The target is a DUF4296 domain-containing protein from Prolixibacteraceae.

Target sequence: MKRTTHYFLLILLAVASFSCKEKKGFPKPDNLIKEKQMVDMLYDMHLNEAYANQYRFDKEIAKLESKDLYYSVLEKHGVADSVFAQSVVYYSSLPKVYERIYQQVVDRLNMLQEEANEKKEVNIQPEK

Starting minibinder: SPAELVALILALLKLGLELVRLGPPPDPPPDLPPGYSRVSRTRVGDRYVYAVTQDDDDPDEDRVVFFTVPDDEPDISAGVEAYLADPEAALGLQ

This is the structural model for those sequences.
């Protein structure tokens, strides 16, 4: 009698404790984009943005909308809209993971810019 | 609509970057509920998307809470409660 009542109370406490944690995060999607592919897709999106800004006075390129550049990246990687949206929200909700991903994107963009600057310096070669 | 979804996703990418690498915005800190820190926001059409850090006892387990509101001066506590109740609805992803 008393022992079964104690087990029942302990079970109730355990169930209540498990309920408290599920409210904190965005749910992990079933088809979550792997971190390496996420880096590649975000890198491509930033390249497309830089390209559109560099040629913003070209009449054909100025017609490109953000959605056109976005869908070009999704098509290149074969990723559905819903999968990318859910992956973005999931990773964005995890600061340590998102920092790791974006550091790789930034590093690649910086390396590309450094290579371009070195080619300009060599090709233009100061006369002195 | 597809255009609205794209605008939201691009805003989320920007907000995540602001919280991680670009540093906090220069605005004065708003009143935050207990256990929350760092606020970033960006405009998406006629709405604003807010990102608020939900602090954990272990800083490596911090989370970011997102919600959309029509005004630039929202009740952040209400936005956080909406996200905790239904994160997809709070973002307008339904």
């Amino acid at each position: 009698m008393k022992r079964t009542t104690h087990y029942f109370l302990l079970i109730l406490l355990a169930v209540a404790s498990f309920s408290c944690k599920e409210k904190k995060g965005f749910p992990k999607p079933d088809n979550l984009i792997k971190e390496k592919q996420m880096v590649d897709m975000l890198y491509d999106m930033h390249l497309n943005e830089a390209y559109a800004n560099q040629y913003r006075f070209d009449k054909e390129i100025a017609k490109l909308e953000s959605k056109d550049l976005y869908y070009s990246v999704l098509e290149k990687h074969g990723v559905a809209d819903s999968v990318f949206a859910q992956s973005v929200v999931y990773y964005s909700s995890l600061p340590k993971v998102y920092e790791r991903i974006y550091q790789q994107v930034v590093d690649r963009l910086n390396m590309l810019q450094e290579e371009a600057n070195e080619k300009k310096e060599v090709n233009i070669q100061p006369e002195k | 609509s597809p255009a609205e979804l794209v605008a939201l996703i691009l805003a989320l990418l920007k907000l995540g970057l602001e919280l991680v690498r670009l540093g906090p915005p220069p605005d004065p800190p708003p009143d935050l509920p207990p256990g929350y820190s760092r606020v970033s926001r960006t405009r998406v059409g006629d709405r604003y998307v807010y990102a608020v850090t939900q602090d954990d006892d272990d800083p490596d387990e911090d989370r970011v809470v997102f919600f959309t509101v029509p005004d630039d001066e929202p009740d952040i506590s209400a936005g956080v409660e909406a996200y905790l109740a239904d994160p997809e609805a709070a973002l307008g992803l339904q």

All structures and binding effects described here are computed predictions, untested by experiment.

## Variant 1

Problem: The starting design is the first baseline. Its L12 grazes target V88, V89 and S92, and its L84 grazes target K23. Is changing L to R at position 12 and L to F at position 84 neutral for binding?

Solution: No, the pair is predicted to be detrimental. The binder finds no reliable placement on the target. A charge beside two target valines may be unfavorable, but neither change is tested alone.

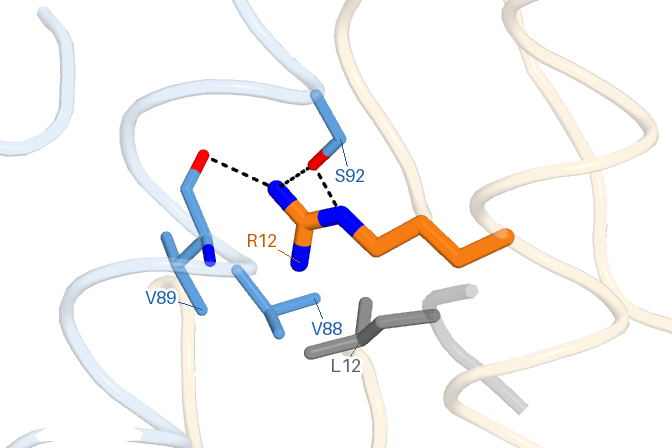
L to R at position 12, with the old side chain gray, the new one orange, and target V88, V89 and S92 blue. In every panel, a dashed line is a polar contact in that particular model; the text goes by what most predictions agree on, which may be fewer bonds.

## Variant 2

Problem: In the binder's first helix, V20 rests against target E99. Could V to H at position 20 cost the binder some grip?

Solution: No, the predicted grip stays about the same, and the baseline keeps valine. Histidine reaches target P95 and Y98 as well as E99. The cost of partly burying a polar ring may offset the added contact.

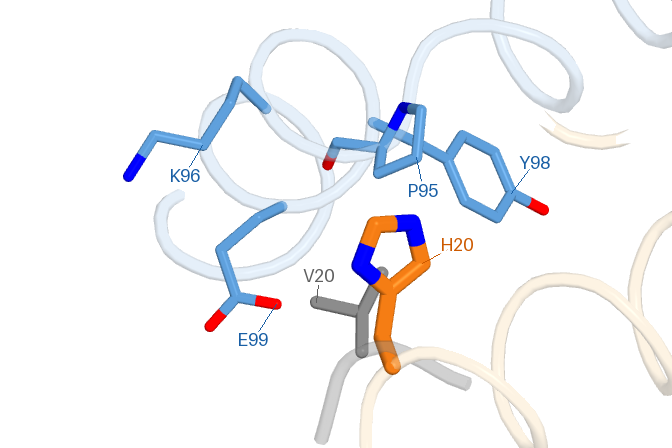
V to H at position 20, with target P95, K96, Y98 and E99.

## Variant 3

Problem: Binder R21, also in the first helix, makes no lasting contact with the target. Can a variant with R to N at position 21 out-bind the baseline?

Solution: Yes, by a large predicted margin, and it becomes the baseline. Asparagine makes no lasting contact either, although binder R63 now meets target G25. The contacts do not explain a gain this large.

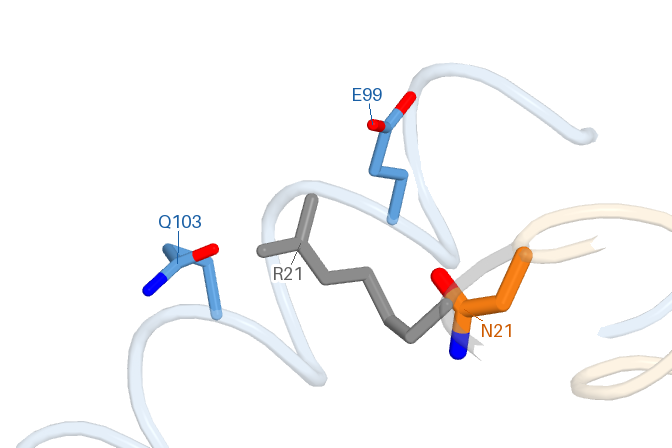
R to N at position 21, with target E99 and Q103.

## Variant 4

Problem: In the binder's third strand, V64 lies against target S93, and their backbones share a hydrogen bond. True or false: V to Y at position 64 strengthens binding.

Solution: False; predicted binding gets weaker. Tyrosine keeps the backbone bond and reaches target P95, while the backbone of binder L13 switches its hydrogen bond from target Y98 to Y102. The bulky ring may alter how the binder sits.

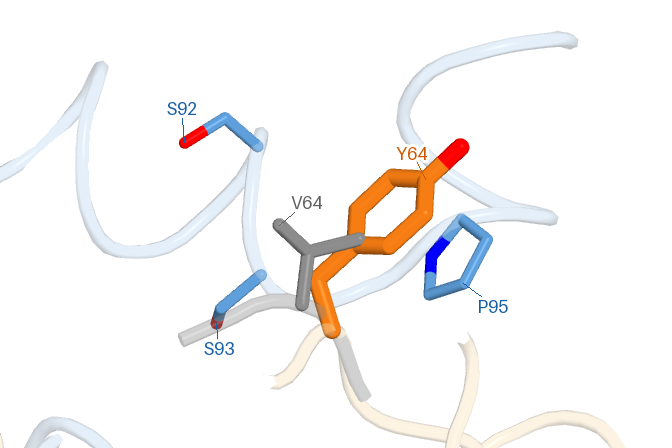
V to Y at position 64, with target S92, S93 and P95.

## Variant 5

Problem: Further along that strand, binder F66 sits against target F26 and S92. Is F to Y at position 66 likely to strengthen binding?

Solution: No, it is predicted to weaken binding greatly. Tyrosine hydrogen-bonds to target S92 but loses contact with F26. The new polar interactions seem a poor substitute for packing between aromatic rings.

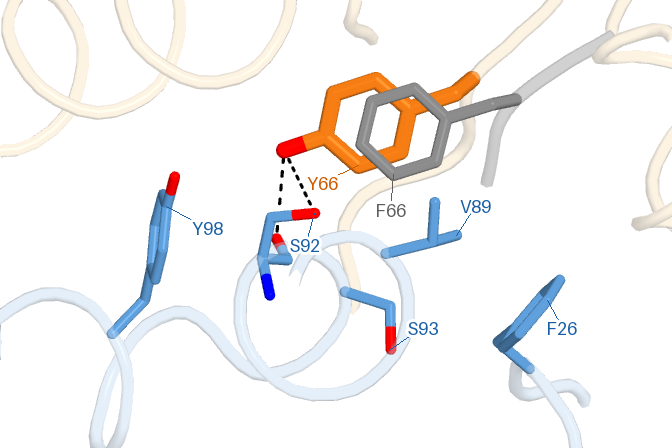
F to Y at position 66, with target F26, V89, S92, S93 and Y98.

## Variant 6

Problem: Binder V49, in the second strand, has no stable target contact, while V65, in the third, touches target F26. How do V to I at position 49 and V to L at position 65 together affect the bound state?

Solution: The modeled bound state is destabilized. Neither new side chain holds a target contact, so position 65 gives up target F26. Leucine may suit the strand less well than valine, though either change could be responsible.

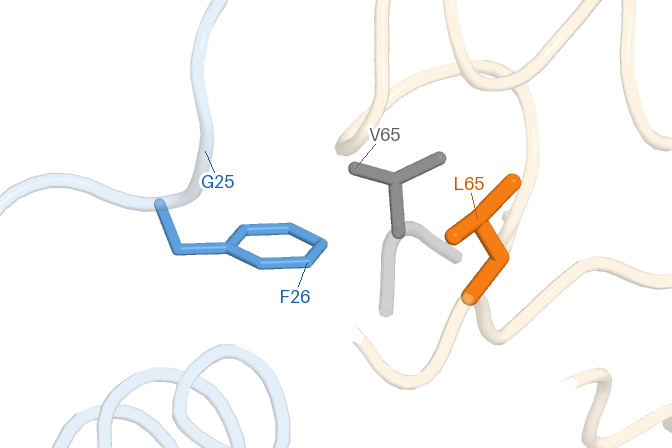
V to L at position 65, with target G25 and F26.

## Variant 7

Problem: The backbone of L84, in the binder's second helix, hydrogen-bonds to target K23. Is L to E at position 84 a neutral change as far as binding goes?

Solution: No, it is predicted to be beneficial, and it joins N21 in the baseline. The backbone bond now goes to target K24, and binder Q54 meets target K23. An acidic side chain plausibly suits this lysine-rich loop, although no salt bridge from it appears.

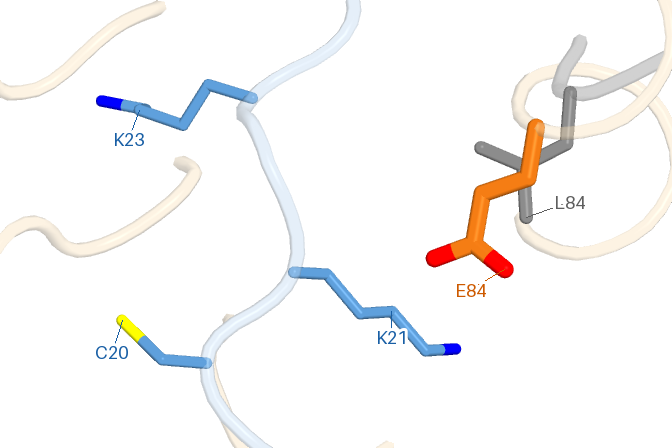
L to E at position 84, with target C20, K21 and K23.

## Variant 8

Problem: In the first helix, binder L5 contacts target D81, and binder L12 skims target V88, V89 and S92. Could L to F at position 5 with L to K at position 12 loosen the binder's grip?

Solution: Yes, the predicted grip loosens sharply, and no dependable bound arrangement emerges. As in variant 1, a positive charge is placed beside the target's valines. That casts suspicion on position 12, but both variants carry a second change.

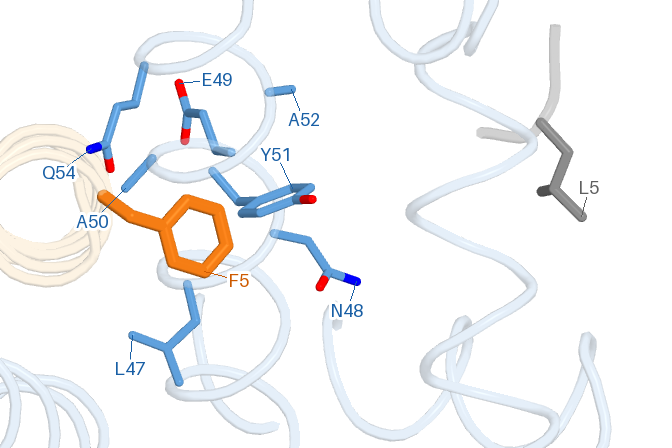
L to F at position 5, overlaid on the baseline's pose, with target residues including L47, E49, Y51 and Q54.

## Variant 9

Problem: Binder V64 touches target P95 and pairs with the S93 backbone, while binder F66 contacts target F26, S92 and S93. Can a variant with V to T at position 64 and F to W at position 66 out-bind the baseline?

Solution: No, it is predicted to fall far short. Both new residues hydrogen-bond to target S92 and the backbone pairing survives, but their contacts with target P95 and F26 disappear. Trading nonpolar packing for hydrogen bonds may again be costly, though the two changes cannot be separated.

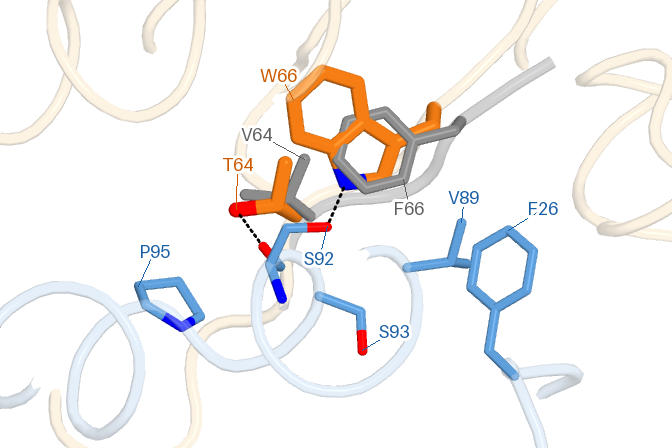
V to T at position 64 and F to W at position 66, with target F26, V89, S92, S93 and P95.

## Variant 10

Problem: Binder V20 lies against target P95, Y98 and E99, and binder F66 against target F26, S92 and S93. True or false: V to F at position 20 with F to E at position 66 strengthens binding.

Solution: False; computed binding gets much weaker. The complex is too uncertain for its contacts to be read. Swapping a packed ring for a charge at position 66 is a likely cause, and crowding at position 20 could contribute.

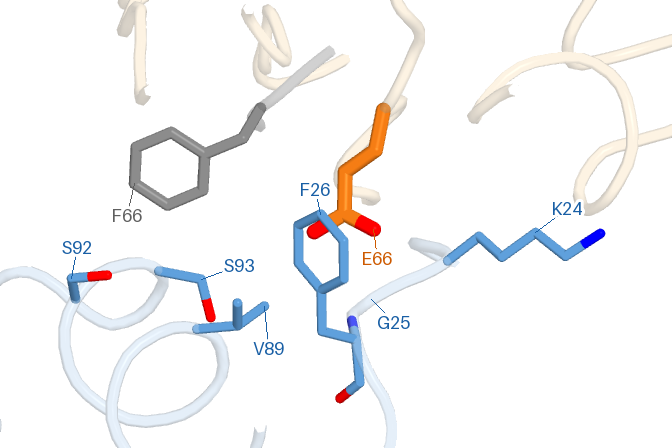
F to E at position 66, overlaid on the baseline's pose, with target residues including F26, V89, S92 and S93.

## Variant 11

Problem: Midway along the first helix, binder L13 nestles among target L42, V88 and Y98, and its backbone hydrogen-bonds to Y98. Is L to R at position 13 likely to strengthen binding?

Solution: No, a large loss is predicted. The binder shifts, and arginine lies against target Y70 and A85 while forming a salt bridge with D81. Binder V6 leaves target K67 and Y70. The hydrophobic site probably cannot accommodate the charge, displacing the helix.

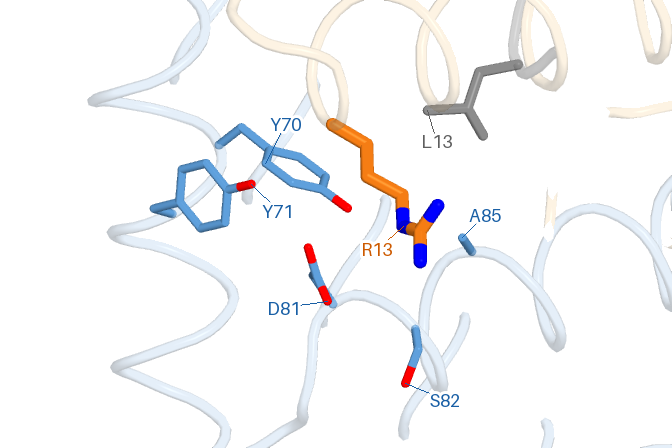
L to R at position 13, with the old binder overlaid on the new pose and target Y70, Y71, D81, S82 and A85 shown.

## Variant 12

Problem: Binder A3, early in the first helix, brushes target K67, and binder Q54, in the second strand, contacts target K23. What do A to D at position 3 and Q to L at position 54 do to the bound state?

Solution: The modeled bound state is strongly destabilized. Aspartate forms a salt bridge with target K67, but position 54 loses its contact and binder L13 parts from target Y98. A salt bridge at the helix's end apparently cannot repay those losses, whichever change causes them.

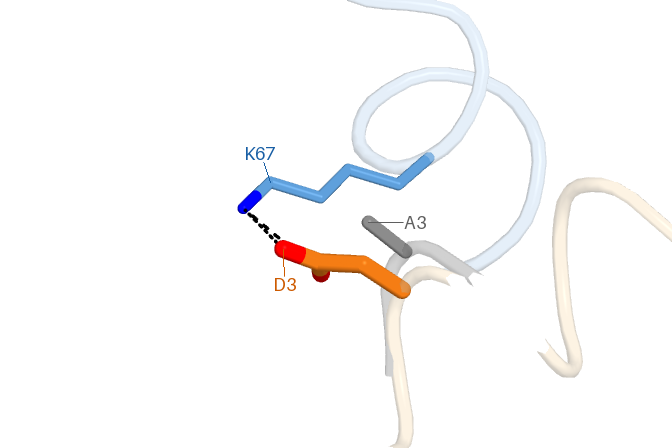
A to D at position 3, with target K67.

## Variant 13

Problem: Binder G16, in the first helix, makes only glancing contact with target S92 and Y98. Is G to I at position 16 neutral for binding?

Solution: No, it is predicted to be highly detrimental. Isoleucine presses against target S92, Y98 and Y102, while binder L13 loses both its packing and its hydrogen bond with Y98. Glycine probably lets the helix approach closely, whereas a branched side chain wedges it away.

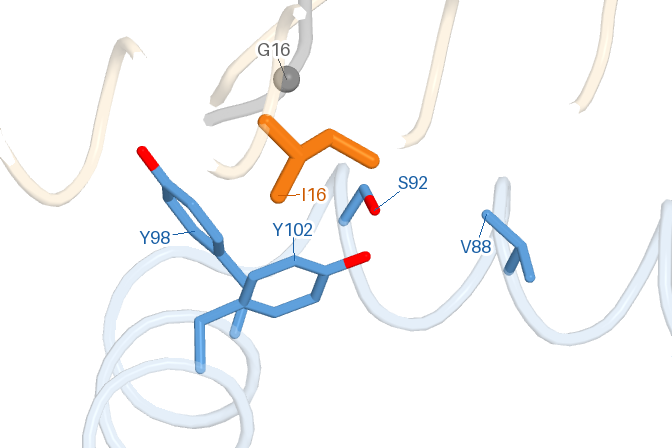
G to I at position 16, with target V88, S92, Y98 and Y102.

## Variant 14

Problem: Binder L12 only skims target V88, V89 and S92, while binder V20 contacts target P95, Y98 and E99. Could L to I at position 12 with V to L at position 20 cost the binder some grip?

Solution: No, the predicted grip tightens, and both changes enter the baseline. Isoleucine settles against target V89, and leucine keeps the partners that valine has. A closer hydrophobic fit is a reasonable explanation, but neither change can claim the credit alone.

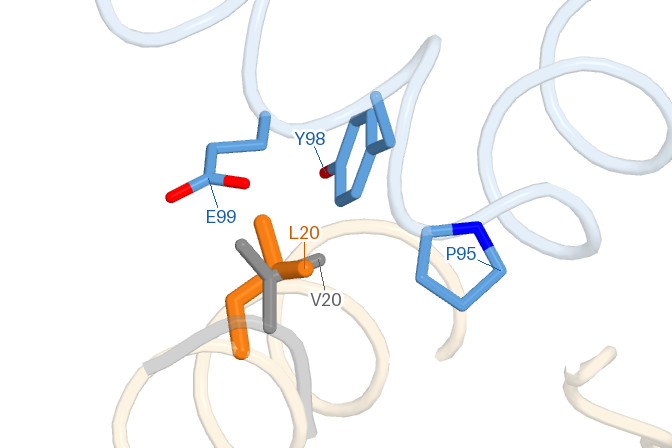
V to L at position 20, with target P95, Y98 and E99.

## Variant 15

Problem: In the first helix, binder V6 rests on target K67, Y70 and Y71. Can a variant with V to A at position 6 out-bind the baseline?

Solution: No, the prediction is roughly a tie, so valine stays. Alanine touches the same residues, the backbone of binder P2 bonds to target Y71, and binder A3 meets target K67. A closer approach may compensate for the smaller side chain.

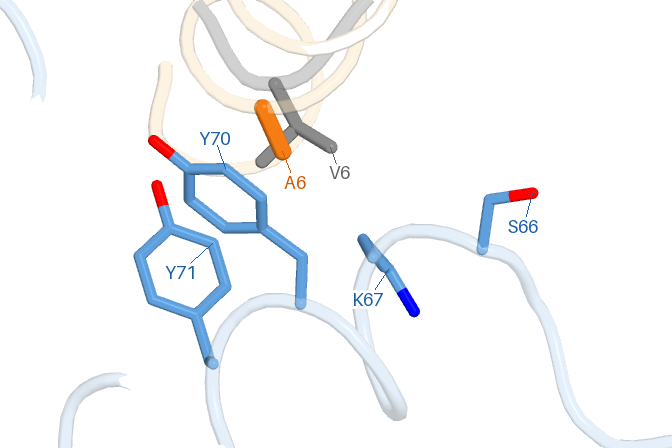
V to A at position 6, with target S66, K67, Y70 and Y71.

## Variant 16

Problem: Binder L17, in the same helix, leans on target Y98 and Y102. True or false: L to V at position 17 strengthens binding.

Solution: False; predicted binding is essentially unchanged, and leucine stays. Valine reaches both tyrosines, suggesting that a smaller nonpolar side chain is enough here.

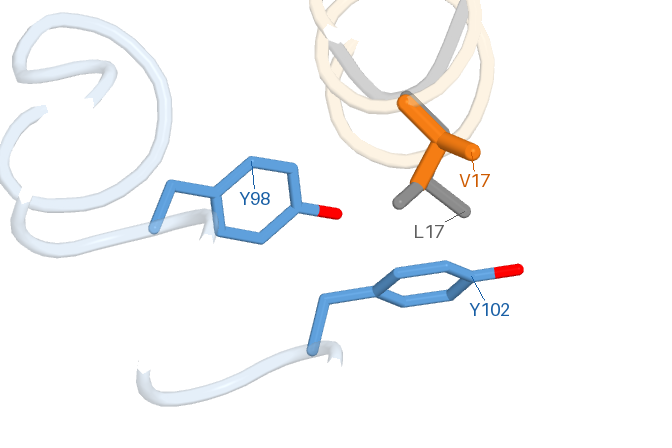
L to V at position 17, with target Y98 and Y102.

## Variant 17

Problem: Binder L13 sits among target L42, V88 and Y98, while D62, in a binder loop, grazes target P95. Are L to Y at position 13 and D to V at position 62 likely to strengthen binding?

Solution: No, they are predicted to weaken it severely. Tyrosine keeps the backbone bond to target Y98 but packs with L42, H46 and Y102, while valine only brushes target S93 and P95. The binder shifts, and its F66 and L91 lose target F26. Excess bulk at position 13 is a plausible cause, though that change is not isolated.

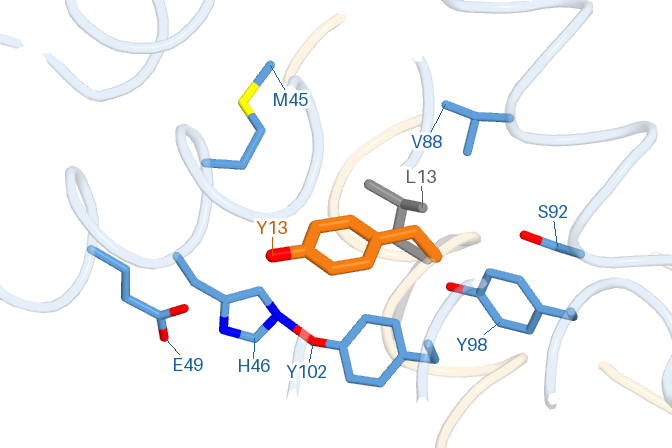
L to Y at position 13, with target residues including H46, V88, Y98 and Y102.

## Variant 18

Problem: In the second helix, binder Y83 touches target F26 and hydrogen-bonds to the backbone of target K24. How would you characterize the impact of Y to W at position 83 on the bound state?

Solution: Its predicted stability is about the same, so tyrosine stays. Tryptophan lies along target K24, G25 and F26 but lacks the hydrogen bond. Broader packing may balance that loss.

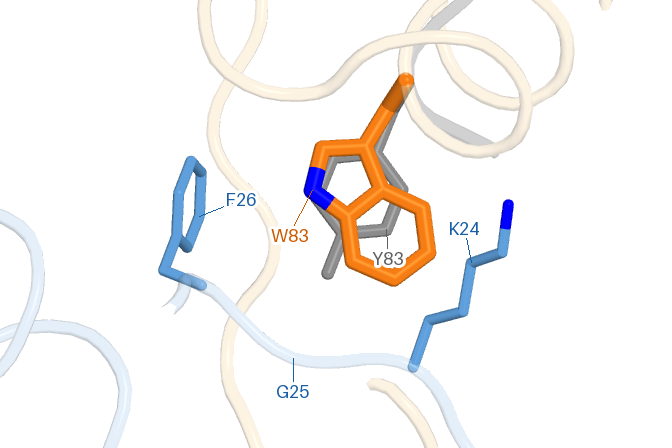
Y to W at position 83, with target K24, G25 and F26.

## What the target wants

The best design is variant 14, which is predicted to bind far better than the start and has a confidently modeled interface. It carries L to I at position 12, V to L at position 20, R to N at position 21 and L to E at position 84.

Final sequence: SPAELVALILAILKLGLELLNLGPPPDPPPDLPPGYSRVSRTRVGDRYVYAVTQDDDDPDEDRVVFFTVPDDEPDISAGVEAYEADPEAALGLQ

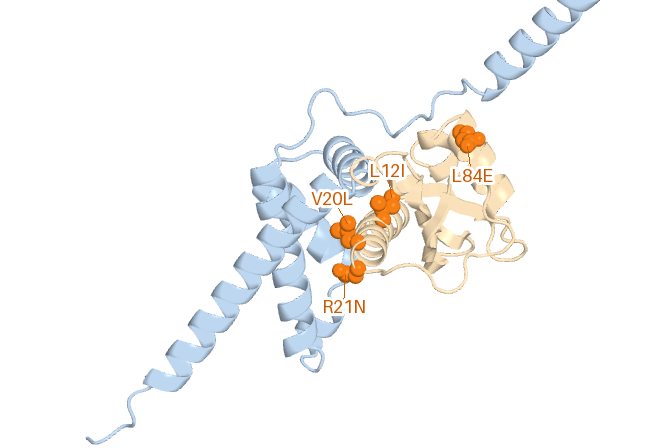
The final complex, with the target pale blue, the binder pale orange and the side chains that differ from the start as orange spheres.

The predictions favor a first helix that lays a face of aliphatic side chains across the target's helices. Binder I9 contacts target Y70, F84, A85 and V88, and binder L13 fits among target L42, V88 and Y98. Binder I12 and L20 are favored as a pair, and glycine at position 16 appears to leave needed room. Positions 6 and 17 tolerate smaller nonpolar residues.

In the third strand, they favor valine at position 64, paired with the backbone of target S93, and phenylalanine at position 66, against target F26. Near the target's lysine-rich loop, tyrosine or tryptophan serves at binder position 83, and glutamate is preferred to leucine at 84. Asparagine is strongly preferred to arginine at position 21, for reasons the contacts leave open.

The predictions argue against charge at position 13, bulk at 16 or 64, and replacement of binder F66. Paired changes also suggest avoiding positive charge at position 12 and a large ring at 13. In these models, a new hydrogen bond or salt bridge does not make up for disrupted packing around target F26 and Y98.